# Side-chain replacements in a minibinder against a biotin carboxyl carrier protein

The target was the biotin carboxyl carrier protein subunit of a Bacteroidota acetyl-CoA carboxylase: MATLGIGAGAGAVVPELKAPMPGMVLNLLVEPGQEVAKGDPVIVLEAMKMENVIKAPGDARVKALNVATGTAVEKGHLLITFEAR

The starting design was a 91-residue helical minibinder: SREELRRRALRAMERAFEEAFEERARREPLDFETEEDLRRRFADEMMDELSRIYEEARRRFDLPKNELYRLYSRATKRELSKAYRRLRRRR

This is the structural model for those sequences.
């Protein structure tokens, strides 16, 4: 009776990466279409006068980069959209 | 003028940072050795509050976001340095 909870076809979905605080986008380390693993560096954000390397939150493929280098973002600003690999 | 709007935005954010840092310091003692230590403590403990300072400035002042962010960054640096010097003397 342990067949409950088998999630067939529901891949690990990493929907979005959002800015954790106000910052300036210093570098984009990935491109649309690129596959990433959880923990891979994806963006460098300057915040509180420090460089923060933002990591992929899960295994996914980059669907879109929603920011450009040199752009200020506020907390919650959409940075990267992902899709299942 | 644009220059006057920039000055008003900068001073408003400086006042907000000062108030936030002083309120945090009043609540309980801070443990730090350097200005960088203090920066990390404030960032870790007050991320949401400090973020709201920028968001409020975005609503109040009609300035390009990059320009406003640069003023925010200057205000942060200035007020952190002031807080560090004041709090260090209390130790």
């Amino acid at each position: 009776m342990a067949t409950l909870g088998i999630g067939a076809g529901a891949g690990a979905v990493v929907p979005e990466l959002k800015a954790p605080m106000p910052g300036m986008v210093l570098n984009l380390l990935v491109e649309p279409g690129q596959e990433v693993a959880k923990g891979d560096p994806v963006i460098v954000l300057e915040a509180m006068k420090m460089e923060n390397v933002i990591k992929a939150p899960g295994d996914a493929r980059v669907k879109a980069l929603n920011v450009a280098t040199g752009t200020a973002v506020e907390k919650g600003h959409l940075l990267i959209t992902f899709e299942a690999r | 003028s644009r220059e006057e709007l920039r000055r008003r935005a900068l001073r408003a954010m400086e006042r907000a940072f000062e108030e936030a840092f002083e309120e945090r310091a009043r609540r309980e003692p801070l443990d730090f050795e350097t200005e960088e230590d203090l920066r990390r403590r404030f960032a870790d403990e007050m991320m949401d509050e400090l973020s709201r300072i920028y968001e409020e400035a975005r609503r109040r002042f009609d300035l390009p976001k990059n320009e406003l962010y640069r003023l925010y960054s200057r205000a942060t640096k200035r007020e952190l340095s002031k807080a560090y010097r004041r709090l260090r003397r209390r130790r």

The binder's second and third helices lay across a site built from the target's strands and loops. It comprised Pro20 to Met24, the turn from Glu46 to Met50, and the stretch from Gly70 to Lys75 with nearby His77. All structures here were computed, so every binding effect is a prediction rather than a measurement. Each round began from the running best, at first the starting design.

## Round 1: p.Lys65Gln

After p.Lys65Gln, predicted affinity was about the same, and the starting design stayed. Lys65, on helix 3, had only grazed the target's Thr71, Ala72 and His77. Glutamine settled against Ala72 and hydrogen-bonded to its backbone, while the binder's Arg58 came to rest on target Glu74. These added contacts brought no clear benefit.

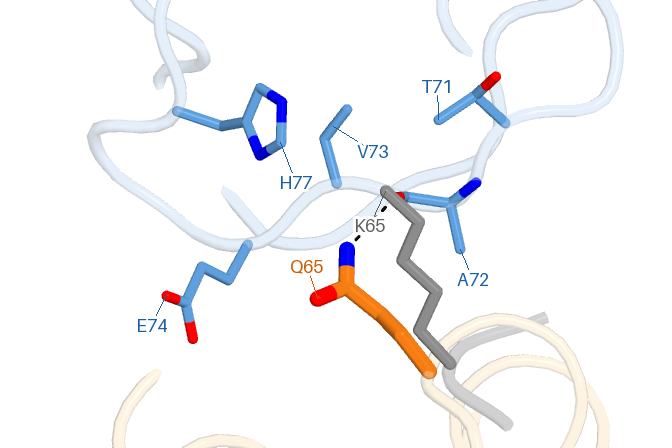
The p.Lys65Gln replacement, with the old side chain in gray, the new one in orange, and target residues including Thr71, Ala72 and His77 in blue. Throughout, dashed lines are the polar contacts of just the one model drawn; the description keeps to bonds found in a majority of the models.

## Round 2: p.Tyr69Lys

Modelling placed p.Tyr69Lys far below the running best. Tyr69, on helix 3, had laid its ring against the target's Pro22, Gly23, Met24 and Ala72 and hydrogen-bonded to both the backbone and side chain of Glu46. The lysine variant had no reliable docking position. A flexible, charged chain probably could not replace a flat ring, even with an acidic partner nearby.

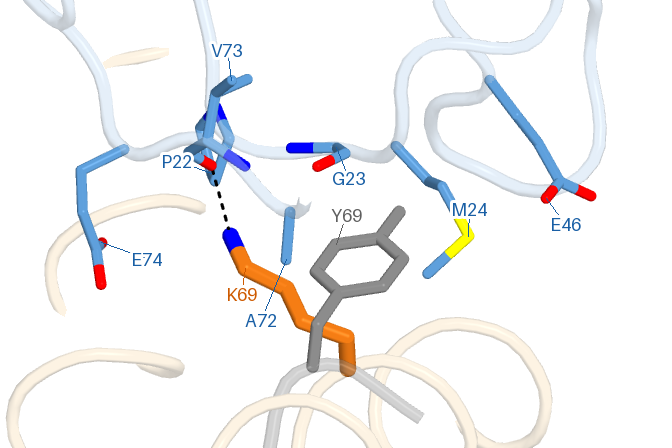
The p.Tyr69Lys replacement beside target Pro22, Gly23, Met24 and Glu46.

## Round 3: p.Tyr69Asn

The p.Tyr69Asn variant's computed affinity was far lower than that of the running best. Again, no dependable binding arrangement emerged. Asparagine can form hydrogen bonds, but it was presumably too short to cover the patch around target Gly23 and reach Glu46. Tyr69 was retained.

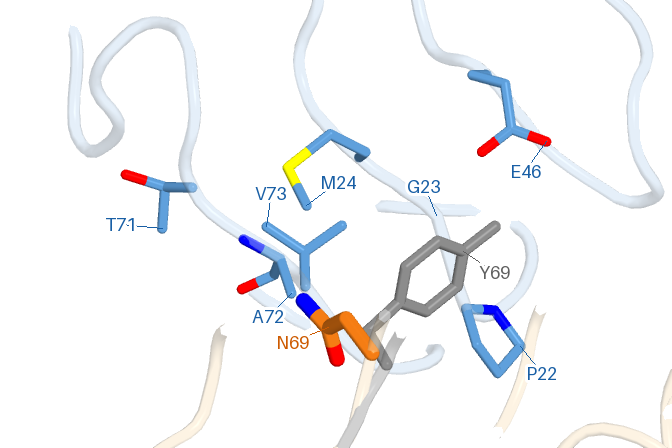
The p.Tyr69Asn variant laid onto the earlier design's pose, near target Pro22, Met24 and Glu46.

## Round 4: p.Glu36Gln, p.Arg40Met and p.Arg58Ala

The variant combining p.Glu36Gln, p.Arg40Met and p.Arg58Ala was predicted to lose a great deal of affinity. On helix 2, Glu36 and Arg40 had brushed target Met50, and Arg58 had brushed Glu74. Met40 now packed against Met50, but Gln36 and Ala58 held no lasting contact, and the binder's Tyr69 slipped off target Pro22. That slip may have mattered, though no single replacement could be blamed.

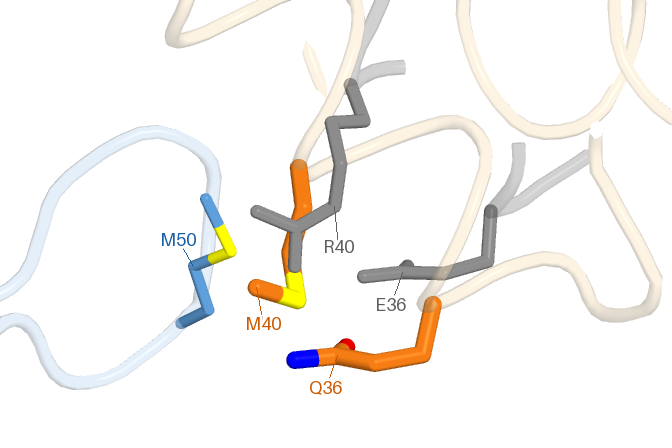
The p.Arg40Met and p.Glu36Gln replacements near target Met50.

## Round 5: p.Leu50Ile, p.Ser51Val and p.Glu55Trp

Once p.Leu50Ile, p.Ser51Val and p.Glu55Trp were made, the expected grip was far looser, and the binder could not be placed with confidence. In the middle of helix 2, Leu50 had rested on target Met48 and Ser51 on Pro22 and Lys75, while Glu55 had skimmed Glu74 and Lys75. Beta-branched residues and a bulky indole may have strained the helix or crowded this face, but their effects were not separated.

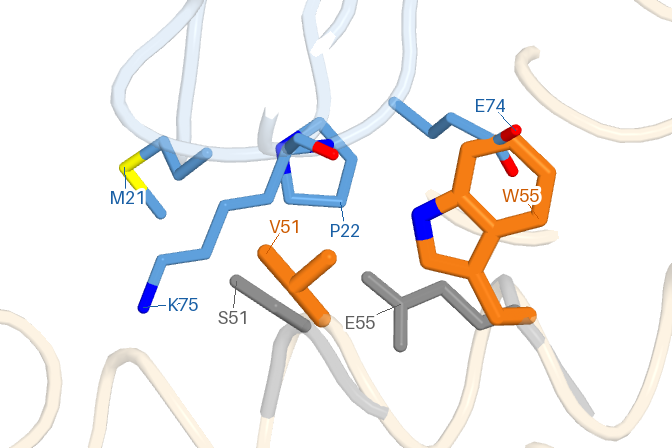
The variant with p.Ser51Val and p.Glu55Trp laid onto the earlier design's pose, near target Pro22, Glu74 and Lys75.

## Round 6: p.Glu36Ala

After p.Glu36Ala, modelled affinity was essentially unchanged, and the replacement was not kept. Alanine gave up the glutamate's faint contact with target Met50, and the binder's Arg39 lost its hydrogen bond to the Met48 backbone. Neither interaction appeared to be essential.

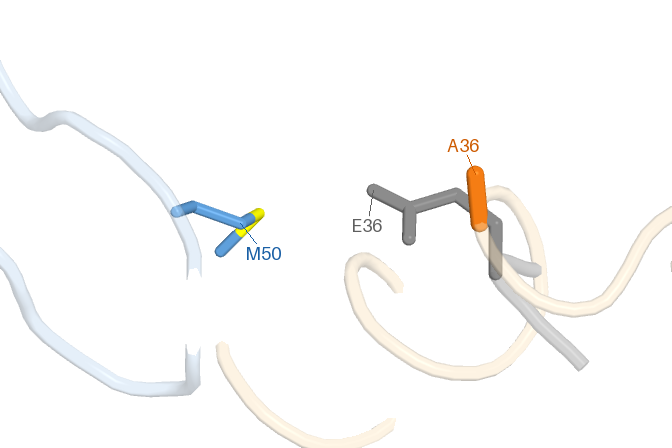
The p.Glu36Ala replacement near target Met50.

## Round 7: p.Asn66Asp

The prediction for p.Asn66Asp fell below the running best. Asn66, on helix 3, had hydrogen-bonded to the target backbone at Gly70 and Ala72. Aspartate kept only the link to Ala72, which the binder's Lys65 now also bonded. An amide can both donate and accept hydrogen bonds, whereas a carboxylate only accepts, which plausibly cost the Gly70 contact.

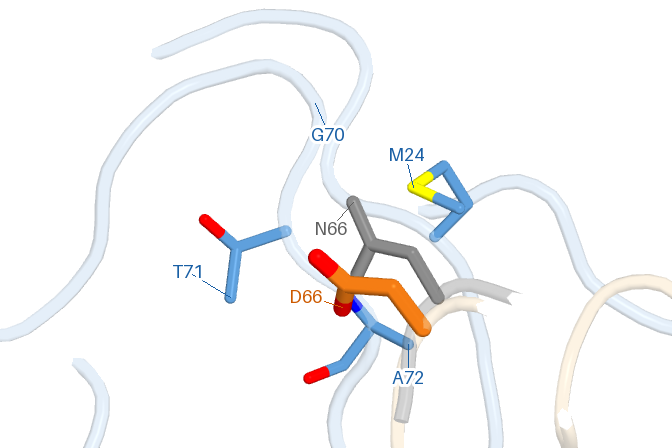
The p.Asn66Asp replacement beside target Gly70, Thr71 and Ala72.

## Round 8: p.Arg39Ile, p.Ala43Asn and p.Lys65Glu

With p.Arg39Ile, p.Ala43Asn and p.Lys65Glu together, computed affinity came out far below that of the running best, and no trustworthy complex was obtained. On helix 2, Arg39 had lain against target Met48 and Met50, and Ala43 against Met48. Lys65 had been marginal. A polar amide beside methionine, or an acid near target Glu74, could each have been unfavorable.

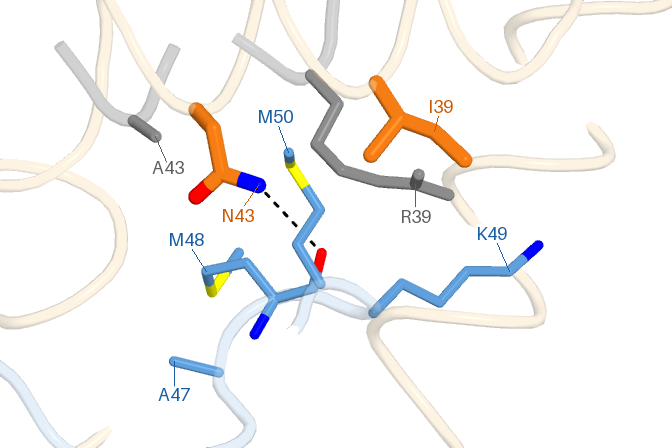
The p.Arg39Ile and p.Ala43Asn replacements near target Met48, Lys49 and Met50.

## Round 9: p.Arg39Ile

Alone, p.Arg39Ile was predicted to keep roughly the affinity of the running best, so it was not adopted. Isoleucine still packed against target Met48 and Met50, although the hydrogen bond to the Met48 backbone vanished, as did that between binder Ser73 and target Lys49. Nonpolar contact seemed sufficient here. The previous round's loss therefore probably involved the other replacements, or the combination.

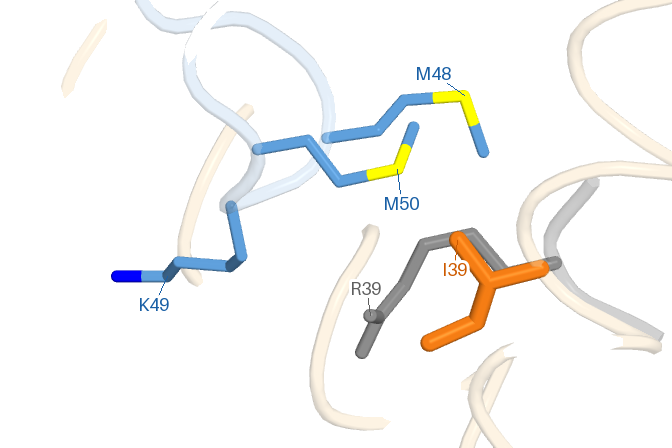
The p.Arg39Ile replacement beside target Met48 and Met50.

## Round 10: p.Ser73Asn

Once p.Ser73Asn was made, the binder was expected to hold the target more loosely. Ser73, on helix 3, had hydrogen-bonded to target Lys49, whereas asparagine bonded to Glu46. Binder Arg39 gained contact with Lys49, but Tyr69 came off Pro22. The larger side chain may have disturbed the tyrosine, which shared Glu46 as a partner.

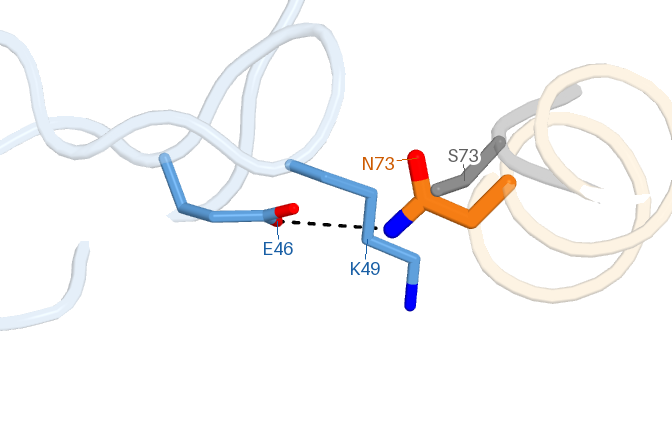
The p.Ser73Asn replacement near target Glu46 and Lys49.

## Round 11: p.Tyr54Phe

After p.Tyr54Phe, predicted affinity was higher, and the variant became the running best. On helix 2, phenylalanine packed against target Pro22 and Glu74 just as tyrosine had. The binder's Lys65 also gained packing on Ala72 and a hydrogen bond to His77. The hydroxyl had shown no bond to the target, so removing it may have avoided burying an unpaired polar group.

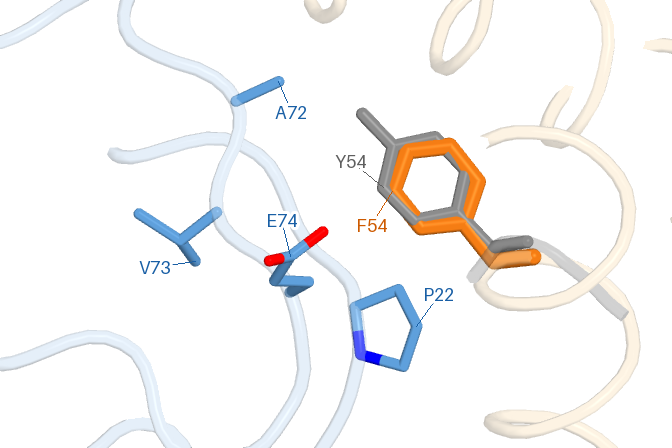
The p.Tyr54Phe replacement beside target Pro22 and Glu74.

## Round 12: p.Met47Glu, p.Thr76Ser and p.Lys77Glu

Modelling put the combination of p.Met47Glu, p.Thr76Ser and p.Lys77Glu above the running best, and all three were carried forward. On helix 2, Met47 had covered target Pro20 and Met21, while Glu47 kept only Met21. On helix 3, Ser76 and Glu77 made lighter contact with target Met48 and Lys49, respectively, than their predecessors. Binder Ala43 also left Met48, and Ser73 lost its bond to Lys49.

These thinner contacts did not explain the gain. Swapping a positive charge for a negative one near Lys49 may have helped, but that replacement was never tested alone.

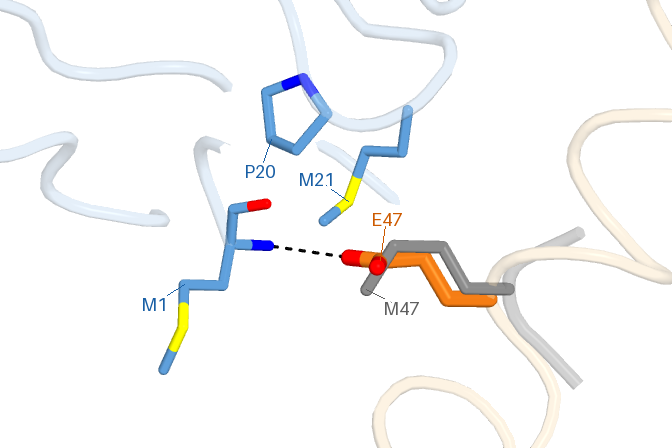
The p.Met47Glu replacement near target Pro20 and Met21.

## Round 13: p.Lys65Pro

The p.Lys65Pro variant's computed affinity was about level with the running best, which stayed in place. Proline only grazed target Ala72, giving up the lysine's closer packing and its hydrogen bond to His77. As with glutamine earlier, position 65 proved tolerant, suggesting that its new contacts were not the main reason for the gain in round 11.

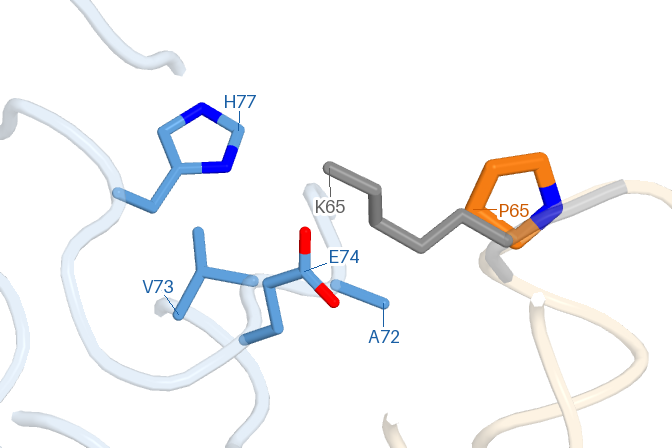
The p.Lys65Pro replacement near target Ala72, Glu74 and His77.

## Round 14: p.Glu47Arg, p.Tyr72Ala and p.Ser76Lys

The variant carrying p.Glu47Arg, p.Tyr72Ala and p.Ser76Lys was predicted to lose much of its affinity. It docked differently, with Arg47 forming a salt bridge to target Glu51 in place of the old contact with Met21. On helix 3, Tyr72 had packed on target Pro22 and Ser76 had brushed Met48, but neither successor stayed in touch with the target. Losing the ring and adding positive charge were both plausible causes.

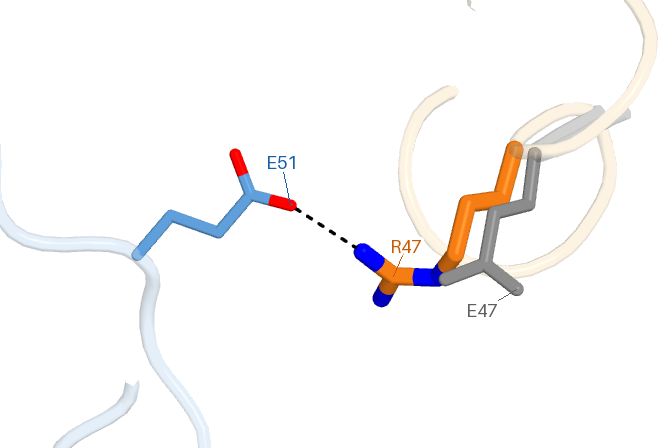
The p.Glu47Arg replacement near target Glu51, with the old binder laid onto the new pose.

## Round 15: p.Glu47Gln

Once p.Glu47Gln was made, the modelled grip was about as tight as before, and Glu47 stayed. Glutamine only skimmed target Pro20 and Met21, whereas glutamate had packed against Met21. A negative charge at this position was apparently unnecessary.

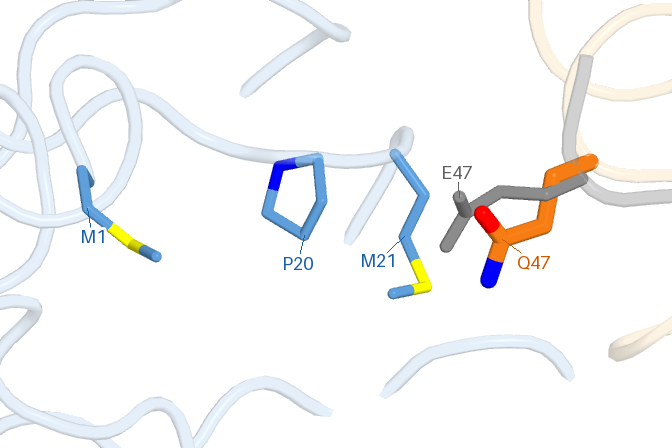
The p.Glu47Gln replacement near target Pro20 and Met21.

## Round 16: p.Arg58Leu

After p.Arg58Leu, predicted affinity rose, giving a new running best. By this stage Arg58 had formed a salt bridge with target Glu74, and leucine packed against that residue instead. Exposed salt bridges often contribute little, so a compact, helix-favoring side chain against the glutamate's methylene groups may have been worth more. Unlike the alanine of round 4, leucine maintained contact.

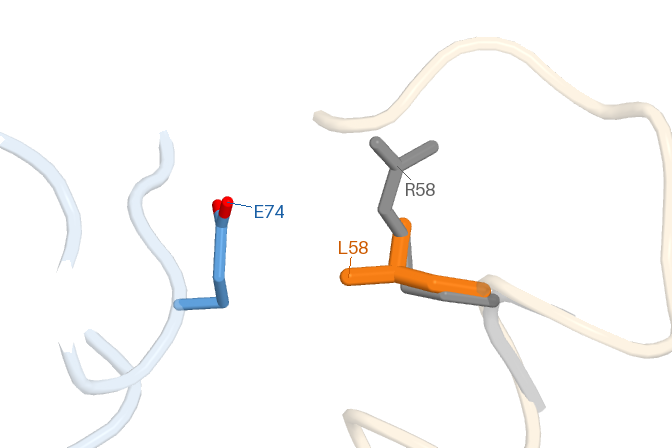
The p.Arg58Leu replacement beside target Glu74.

## Round 17: p.Asn66Tyr

The prediction for p.Asn66Tyr ranked below the running best. Tyrosine lost the asparagine's hydrogen bonds to the target backbone at Gly70 and Ala72 and merely brushed Ala72. New packing between binder Arg40 and target Met50 did not compensate. Together with the aspartate result, this suggested that the exposed strand suited a small, neutral amide.

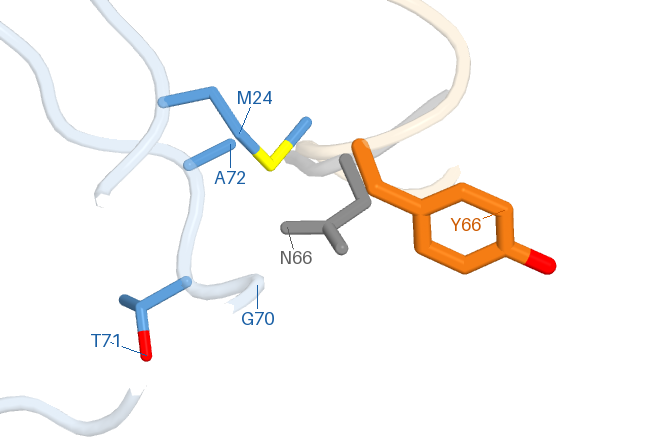
The p.Asn66Tyr replacement near target Met24, Gly70 and Ala72.

## The final design

The best design overall came from round 16 and carried p.Met47Glu, p.Tyr54Phe, p.Arg58Leu, p.Thr76Ser and p.Lys77Glu. It was predicted to bind far better than the start, with a confidently modelled interface.

Its sequence was: SREELRRRALRAMERAFEEAFEERARREPLDFETEEDLRRRFADEMEDELSRIFEEALRRFDLPKNELYRLYSRASERELSKAYRRLRRRR

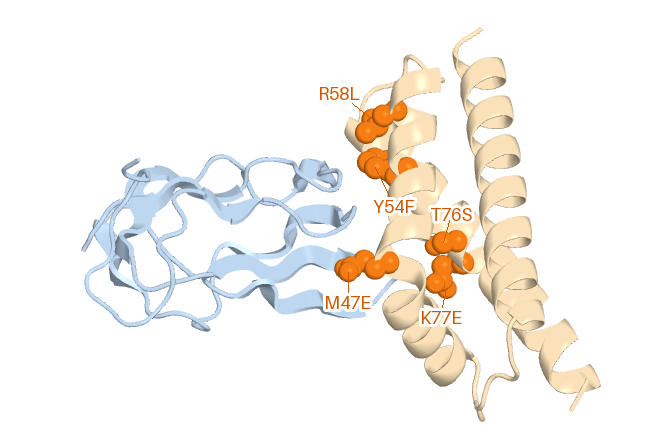
The whole final complex, with the target in pale blue, the binder in pale orange, and side chains that differ from the start as orange spheres.

## What the predictions favor for this target

The predictions favor aromatic rings around the target's Pro22. Binder Tyr69 had the strongest support, covering Pro22 to Met24 and Ala72 while bonding to Glu46. Phenylalanine outperformed tyrosine at position 54, and Tyr72 completed the cluster, though it was only replaced in combination. Beside it, the models preferred Asn66 for the target backbone at Gly70 and Ala72, Leu58 against Glu74, and a small serine at position 73.

Target Met48 and Met50 seemed to want nonpolar contact, supplied by binder Leu50 on Met48 and by arginine or isoleucine at position 39 on both. Binder Asp48 paired with target Lys75 but was never varied, and Glu77 beside target Lys49 had support only as part of a group. Position 36 accepted alanine, 47 accepted glutamine, and 65 accepted glutamine or proline, even though Lys65 reached target Ala72, Glu74 and His77 in the final model.

The predictions argue against lysine or asparagine at 69, aspartate or tyrosine at 66, and asparagine at 73. They also warn, less specifically, against combining branched and bulky residues at 50, 51 and 55, and against changes that pull Tyr69 off the target's Pro22.